# Mutating a nanobody against a HalOD1 domain

The target is a HalOD1 output domain-containing protein from Haloarculaceae: MEHPKTLATSAEFVESVSPLEFDTESESFRATYHSGHDSTSLAVIAVVATALDREPQNLTPLQSVIEVDALDILMGSSTGPSNCDRISFAYHGFELTVTNEGVIKATSSRE

The starting nanobody, numbered sequentially along its chain: EVQLVESGGGVVQPGGSLRLSCVASRIPLSDYIMAWYRQTPGNQRDWLATIIRSGTTYYADSVKGRFTVSRDNAKNTVYLQMNSLRPEDTALYYCRDYLGDYWGQGTLVTVSS

Co-folded model of the target and the binder:
Amino acid sequence: MEHPKTLATSAEFVESVSPLEFDTESESFRATYHSGHDSTSLAVIAVVATALDREPQNLTPLQSVIEVDALDILMGSSTGPSNCDRISFAYHGFELTVTNEGVIKATSSRE
Amino acid sequence: EVQLVESGGGVVQPGGSLRLSCVASRIPLSDYIMAWYRQTPGNQRDWLATIIRSGTTYYADSVKGRFTVSRDNAKNTVYLQMNSLRPEDTALYYCRDYLGDYWGQGTLVTVSS
Repeated sequence: MEHPKTLATSAEFVESVSPLEFDTESESFRATYHSGHDSTSLAVIAVVATALDREPQNLTPLQSVIEVDALDILMGSSTGPSNCDRISFAYHGFELTVTNEGVIKATSSRE
Repeated sequence: EVQLVESGGGVVQPGGSLRLSCVASRIPLSDYIMAWYRQTPGNQRDWLATIIRSGTTYYADSVKGRFTVSRDNAKNTVYLQMNSLRPEDTALYYCRDYLGDYWGQGTLVTVSS
């Protein structure tokens, strides 16, 4: 049914995002992606869209809550003097944590 | 105010089964990430299972294969089917909105011979 949109975005979406898992120790959703090749901001969107079962375009724009270019630069550098091991921010009721090793965790930001 | 009411607890012998229910007023549970927890005296609540809006389910290793979470949107109810119950499953069982703050009173499950 969603022919034009699906065709336009399927190859450009984040190919390396793993299936969404739930981690028992942190009680959080977890996925991995290839941070050296794929956009961190798009991977975050993919994780949240899957957890909420919403199309990415129906989410609050990520750029309204964080500087997406900065996020992509800080987490996507595979070489260079990055001192950012991880970054955390609130989005859609989750507390998102992204590591420089390509791990995205989303947990309840409440409690 | 949103209220979640757990029911279906009781006393059962090891190896038995129970089905717990979680019913909400004022909100459609189908719009939420719902989770089941349990608590024994003197301990923190332990996560057991989560069901997201698409119907995908996740389980703690301790209950995987024995417990099944499901949703009936027509009855605005989330269920926890518990099979092959063991004495260590004895606890007070809670459901909640994963992203919310509300905890109900829970429903007591006792597994004893």

All structures and binding effects here come from computer prediction, not laboratory measurement.

## Round 1: tyrosine 58 to isoleucine

Does this mutation leave the target bound more firmly than our first reference, the starting design?

Prediction: No, far less firmly.

In the binder's CDR2 loop, Tyr58 lies against target Leu20, Glu21, Phe22 and Phe29 and hydrogen bonds to the Leu20 backbone. With isoleucine, no reliable binding arrangement emerges. A shorter side chain without a ring or hydroxyl probably cannot cover this surface.

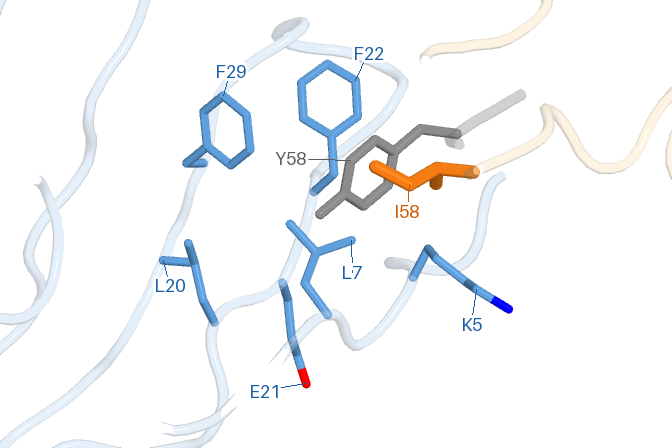
Tyrosine 58 (gray) to isoleucine (orange), with target residues in blue, including Leu20, Glu21, Phe22 and Phe29. Throughout, dashed lines are the polar contacts of just the one model drawn; some don't hold up in repeat predictions, and the text doesn't count them.

## Round 2: threonine 50 to tryptophan

Is this variant an improvement over the reference?

Prediction: No, a large step backward.

The binder's Thr50, in CDR2, only grazes target Phe22 and Phe29. Tryptophan leaves the nanobody without a convincing placement, suggesting that this light contact does not mean there is room for a large ring.

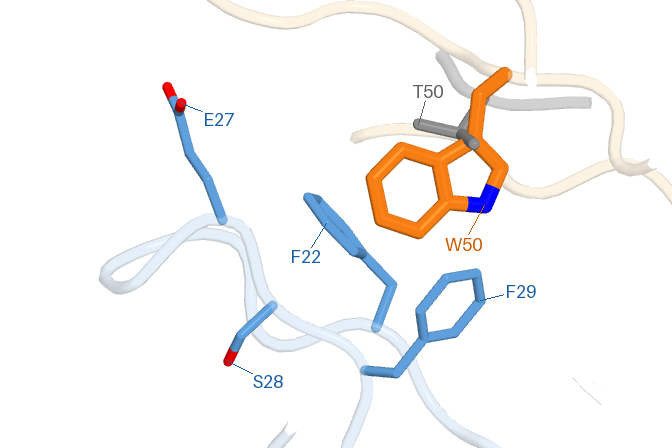
Threonine 50 to tryptophan, beside target Phe22, Glu27 and Phe29.

## Round 3: tyrosine 98 to asparagine

Up, down or flat: where does binding go?

Prediction: Sharply down.

Tyr98 in the binder's CDR3 contacts target Phe22, Phe29, Thr107 and Ser108, with hydrogen bonds to Glu27 and Ser108. With asparagine, the complex becomes uncertain. A small amide can form hydrogen bonds but probably cannot replace the ring's packing.

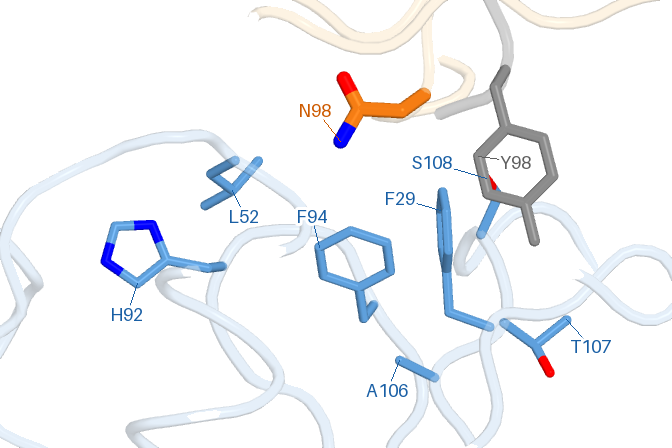
Tyrosine 98 to asparagine, near target Phe29, Phe94, Thr107 and Ser108.

## Round 4: threonine 50 to serine, isoleucine 52 to leucine, tyrosine 58 to glycine, aspartate 101 to glutamate

Which tag fits this combination: better, worse or tie?

Prediction: Worse, by a wide margin.

Besides the contacts of Thr50 and Tyr58, the reference has Ile52 against target Phe29 and a salt bridge from Asp101 to target Arg110. The variant has no dependable fit. Removing the Tyr58 ring is a plausible cause, but the four effects cannot be separated.

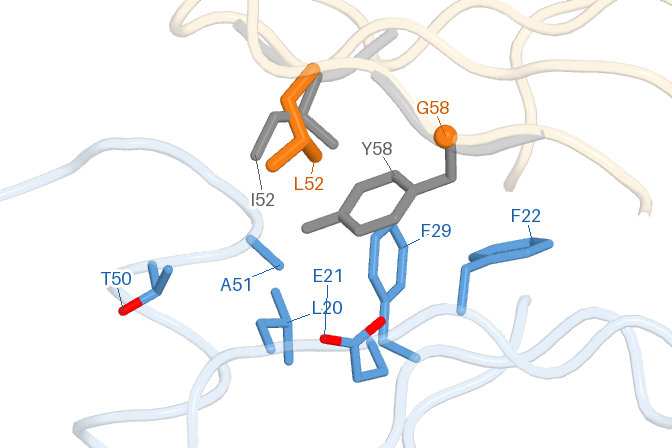
Isoleucine 52 to leucine and tyrosine 58 to glycine, overlaid on the reference pose near target Leu20, Phe22 and Phe29.

## Round 5: isoleucine 33 to alanine

How well does the nanobody bind after this mutation?

Prediction: Probably much less well than before.

Ile33 in CDR1 rests against target Phe29 and Phe94. Alanine yields no trustworthy complex, perhaps because its single methyl group leaves a gap beside those rings.

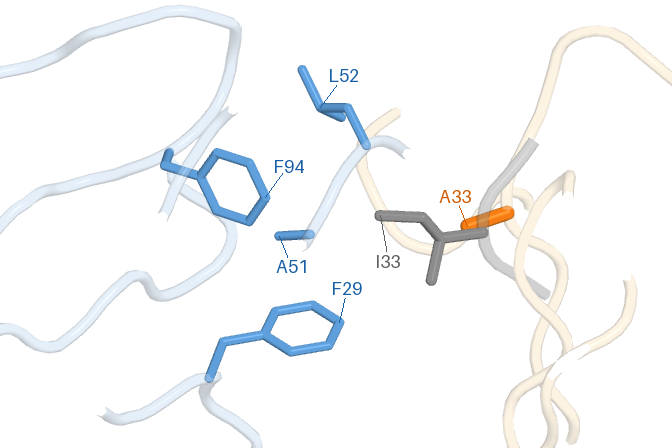
Isoleucine 33 to alanine, with target Phe29, Leu52 and Phe94.

## Round 6: isoleucine 33 to tryptophan, arginine 53 to lysine, arginine 96 to lysine, glycine 100 to tyrosine

Does this variant hold the target more firmly than the reference?

Prediction: No, much less firmly.

In the reference, binder Arg53 hydrogen bonds to the backbone of target Leu52, Arg96 pairs with target Glu111, and Gly100 brushes target Arg110. The variant cannot be placed reliably. Both lysines preserve charge, so crowding by the new rings is one possibility, though no mutation is isolated.

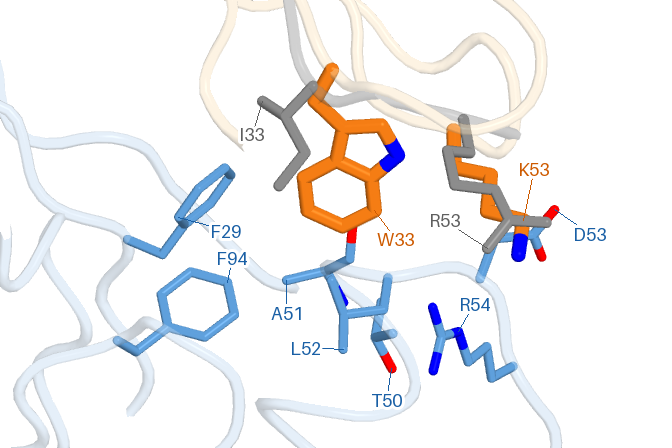
Isoleucine 33 to tryptophan and arginine 53 to lysine, overlaid on the reference pose near target Phe29, Leu52, Asp53 and Phe94.

## Round 7: tyrosine 58 to aspartate

Is aspartate here an improvement over the reference?

Prediction: No, a major step backward.

No clear arrangement replaces the contacts of binder Tyr58. Aspartate removes the ring and brings a charge toward target Leu20 and Phe22, where shedding its surrounding water is likely costly.

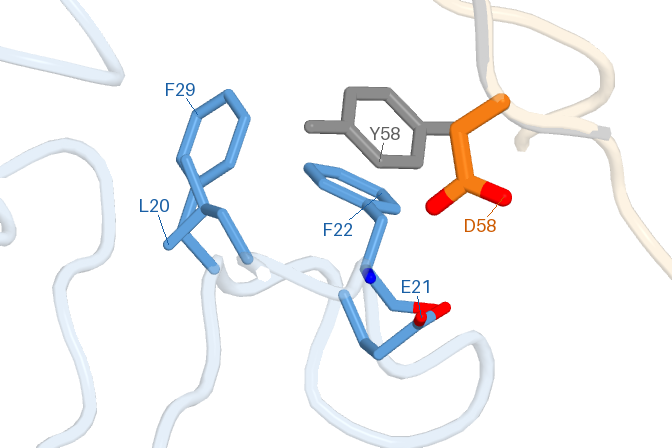
Tyrosine 58 to aspartate, overlaid on the reference pose beside target Leu20, Glu21 and Phe22.

## Round 8: leucine 29 to isoleucine, isoleucine 52 to leucine, tyrosine 58 to tryptophan, tyrosine 98 to tryptophan

Is binding up, down or flat after these mutations?

Prediction: Down.

Binder position 29 makes no lasting contact either way, and position 52 still meets target Phe29. Trp58 keeps target Phe22 and Phe29 but loses Leu20 and Glu21. Trp98 gains target Phe94 but loses the tyrosine's side-chain hydrogen bonds. Keeping aromatic rings may be what preserves a defined complex, although the decline cannot be assigned to one mutation.

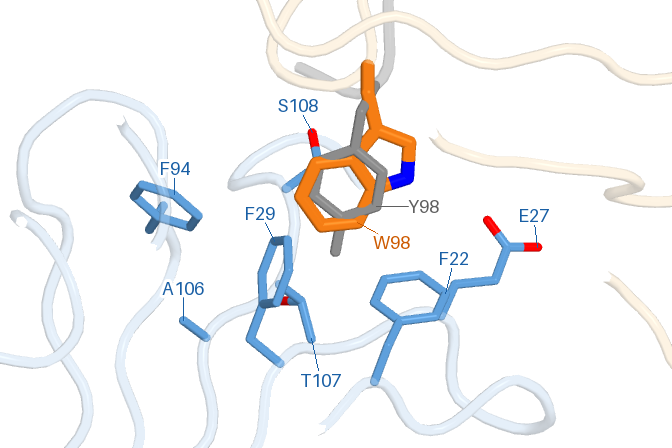
Tyrosine 98 to tryptophan, among target Phe22, Phe29, Phe94 and Ser108.

## Round 9: isoleucine 33 to threonine, arginine 96 to tyrosine, tyrosine 98 to proline, glycine 100 to asparagine

Better, worse or tie: which describes this variant?

Prediction: Far worse.

The binder gives up the Tyr98 ring, the Arg96 charge that pairs with target Glu111, and some hydrophobic surface at position 33. No credible complex results. Proline may also distort CDR3, but the individual contributions are unknown.

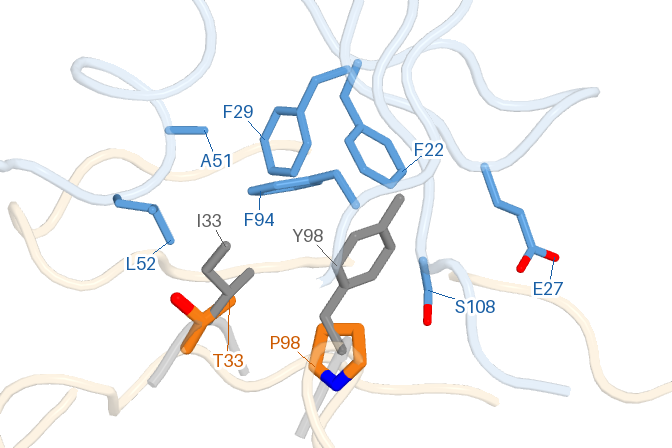
Tyrosine 98 to proline and isoleucine 33 to threonine, overlaid on the reference pose near target Phe22, Phe29 and Phe94.

## Round 10: arginine 53 to isoleucine

How well does the nanobody bind with this change?

Prediction: Probably better than before.

Arg53 in CDR2 touches target Asp53 and hydrogen bonds to the target's Leu52 backbone, but sits near the positive charge of target Arg54. Isoleucine loses that bond and packs against both Leu52 and Asp53. Less repulsion and added nonpolar contact plausibly outweigh the loss. This variant becomes the reference.

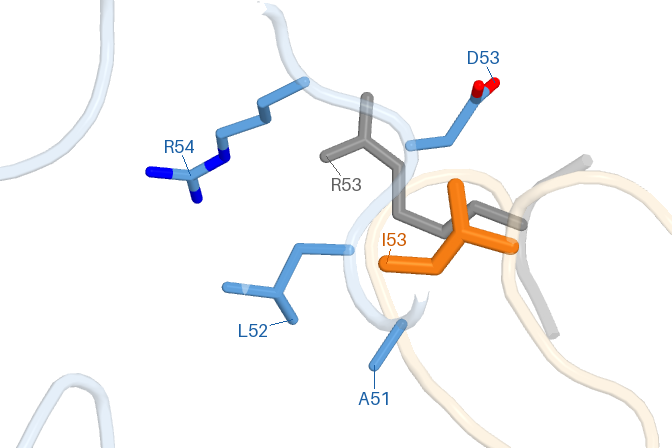
Arginine 53 to isoleucine, beside target Leu52, Asp53 and Arg54.

## Round 11: threonine 50 to tyrosine

Does tyrosine here secure the target more firmly than the new reference does?

Prediction: No, far less firmly.

The faint contact of binder Thr50 with target Phe22 and Phe29 gives way to an unresolved complex. Tyrosine behaves like tryptophan here, strengthening the inference that space is tight.

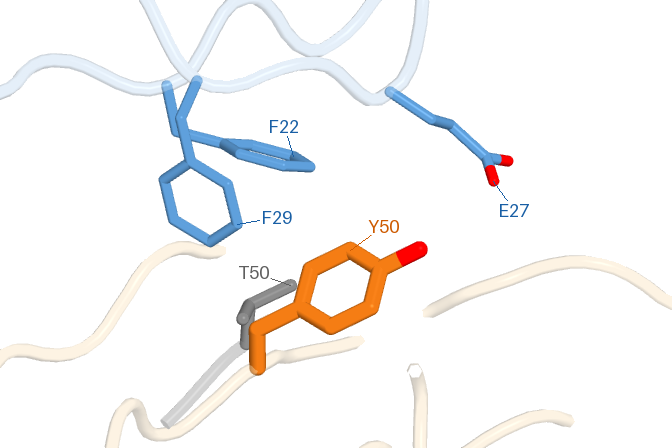
Threonine 50 to tyrosine, with target Phe22, Glu27 and Phe29.

## Round 12: glycine 100 to asparagine

Does this mutation improve on the reference?

Prediction: Yes, it is an improvement.

Either residue at this CDR3 position only skims target Arg110, so direct contact does not explain the gain. Elsewhere, the backbone of binder Leu99 gains a hydrogen bond to target Ser108, while Tyr58 loses touch with target Phe29. Asparagine, being less flexible than glycine, may steady the loop. It joins Ile53 in the reference.

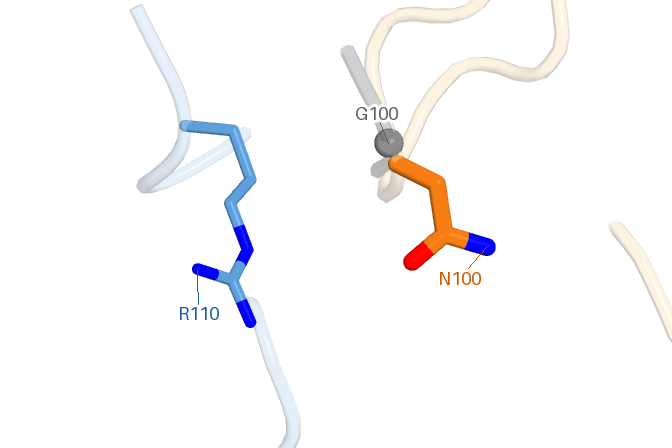
Glycine 100 to asparagine, near target Arg110.

## Round 13: proline 28 to serine

Does binding go up, go down or stay flat?

Prediction: Flat.

Neither residue at this CDR1 position contacts the target consistently, which fits the lack of a clear effect. The reference keeps proline.

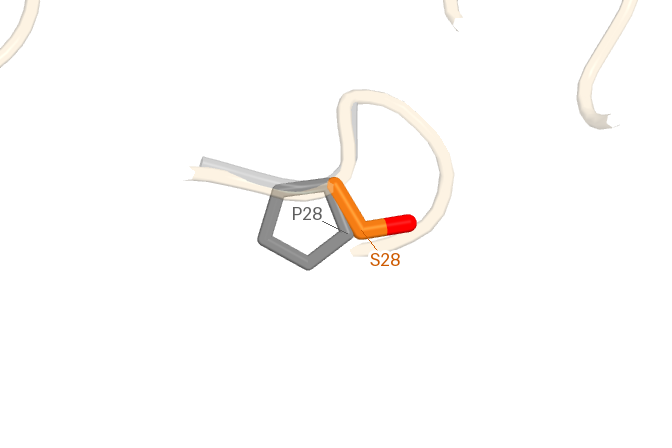
Proline 28 to serine, with no target residue close enough to draw.

## Round 14: proline 28 to serine, tyrosine 98 to phenylalanine, leucine 99 to phenylalanine, aspartate 101 to valine

Which tag does this set earn: better, worse or tie?

Prediction: Better.

Binder Phe98 loses the tyrosine's hydrogen bonds but keeps its packing and adds target Phe94. Phe99 retains target Phe94 and now packs against Leu52, Gly93 and Ser108, though its backbone hydrogen bond disappears. Val101 rests on target Arg110, which Asp101 only grazes in the current reference. Ser28 still makes no steady contact.

Elsewhere, framework Arg45 gains a salt bridge to target Glu27, Asn100 hydrogen bonds to the backbone of target Arg110, and Ile33 loses target Phe94. Broader hydrophobic coverage by CDR3 is a likely explanation, but none of its three mutations is tested alone. All four changes enter the reference.

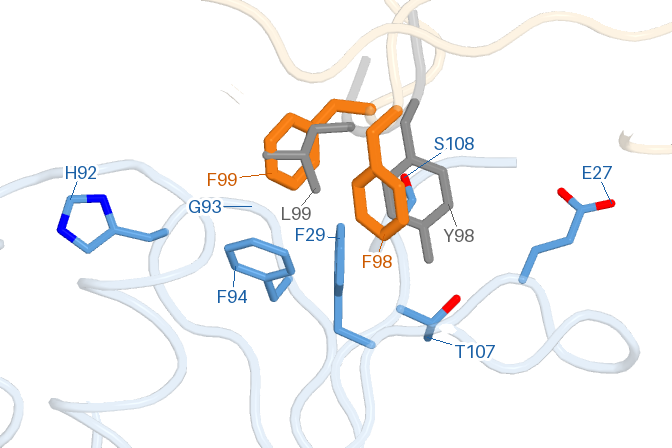
Tyrosine 98 and leucine 99 to phenylalanine, with target Phe29, Gly93, Phe94 and Ser108.

## Round 15: valine 101 to lysine

How well does the nanobody bind with lysine here?

Prediction: Probably less well than before.

Unlike valine, lysine makes no sustained contact with target Arg110, perhaps because their positive charges repel. Binder Asn100 also loses its hydrogen bond to that residue, and Phe99 loses target Leu52. Valine stays.

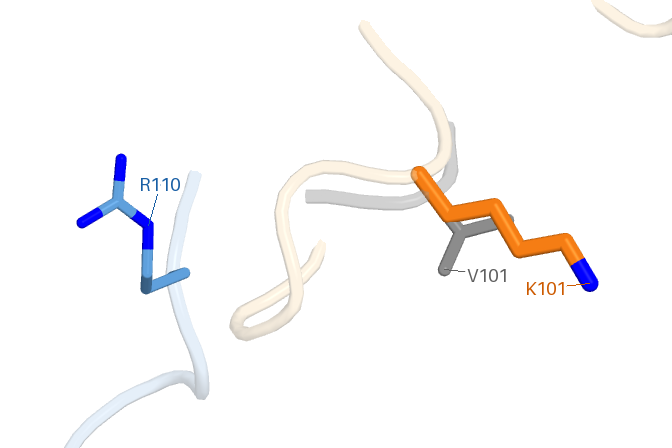
Valine 101 to lysine, near target Arg110.

## Round 16: isoleucine 52 to valine

Does valine here leave the target more firmly bound than the reference does?

Prediction: No, less firmly.

Both binder side chains touch target Phe29, so the contacts alone do not explain the decline. With one carbon fewer, valine may fit less snugly. Isoleucine stays.

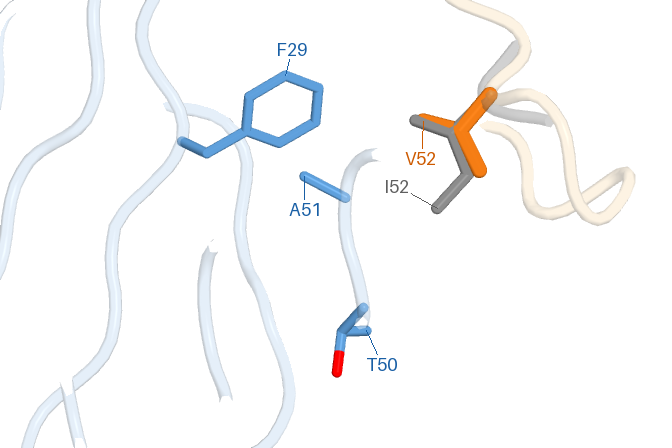
Isoleucine 52 to valine, beside target Phe29, Thr50 and Ala51.

## What this target wants

The best design comes from round 14 and is predicted to bind far better than the start, in a confidently modelled complex. Its new residues are Ser28, Ile53, Phe98, Phe99, Asn100 and Val101.

Its sequence: EVQLVESGGGVVQPGGSLRLSCVASRISLSDYIMAWYRQTPGNQRDWLATIIISGTTYYADSVKGRFTVSRDNAKNTVYLQMNSLRPEDTALYYCRDFFNVYWGQGTLVTVSS

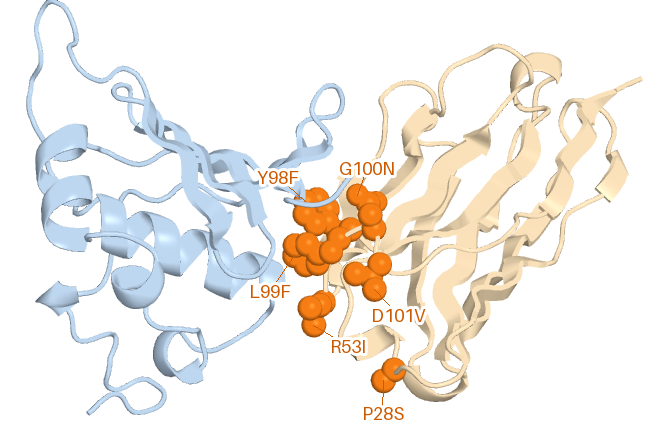
The final complex, with the target pale blue, the binder pale orange and the changed side chains as orange spheres.

The predictions favor covering the target's Phe22, Phe29 and Phe94 with well-fitted hydrophobic side chains. On the binder, that means tyrosine at 58, isoleucine at 33 and 52, and a ring at 98, with phenylalanines at 98 and 99 in the best combination. The framework contributes too: Trp47 lies against target Phe22, Thr24 and Glu27, while Tyr37 and Arg45 make polar contacts with that glutamate.

Around this core, the predictions favor uncharged binder residues near the target's arginines: isoleucine at 53, asparagine at 100 and valine at 101. They argue against positive charge at 53 or 101, large rings at 50, smaller side chains at 33 or 52, and losing the aromatic ring at 58 or 98.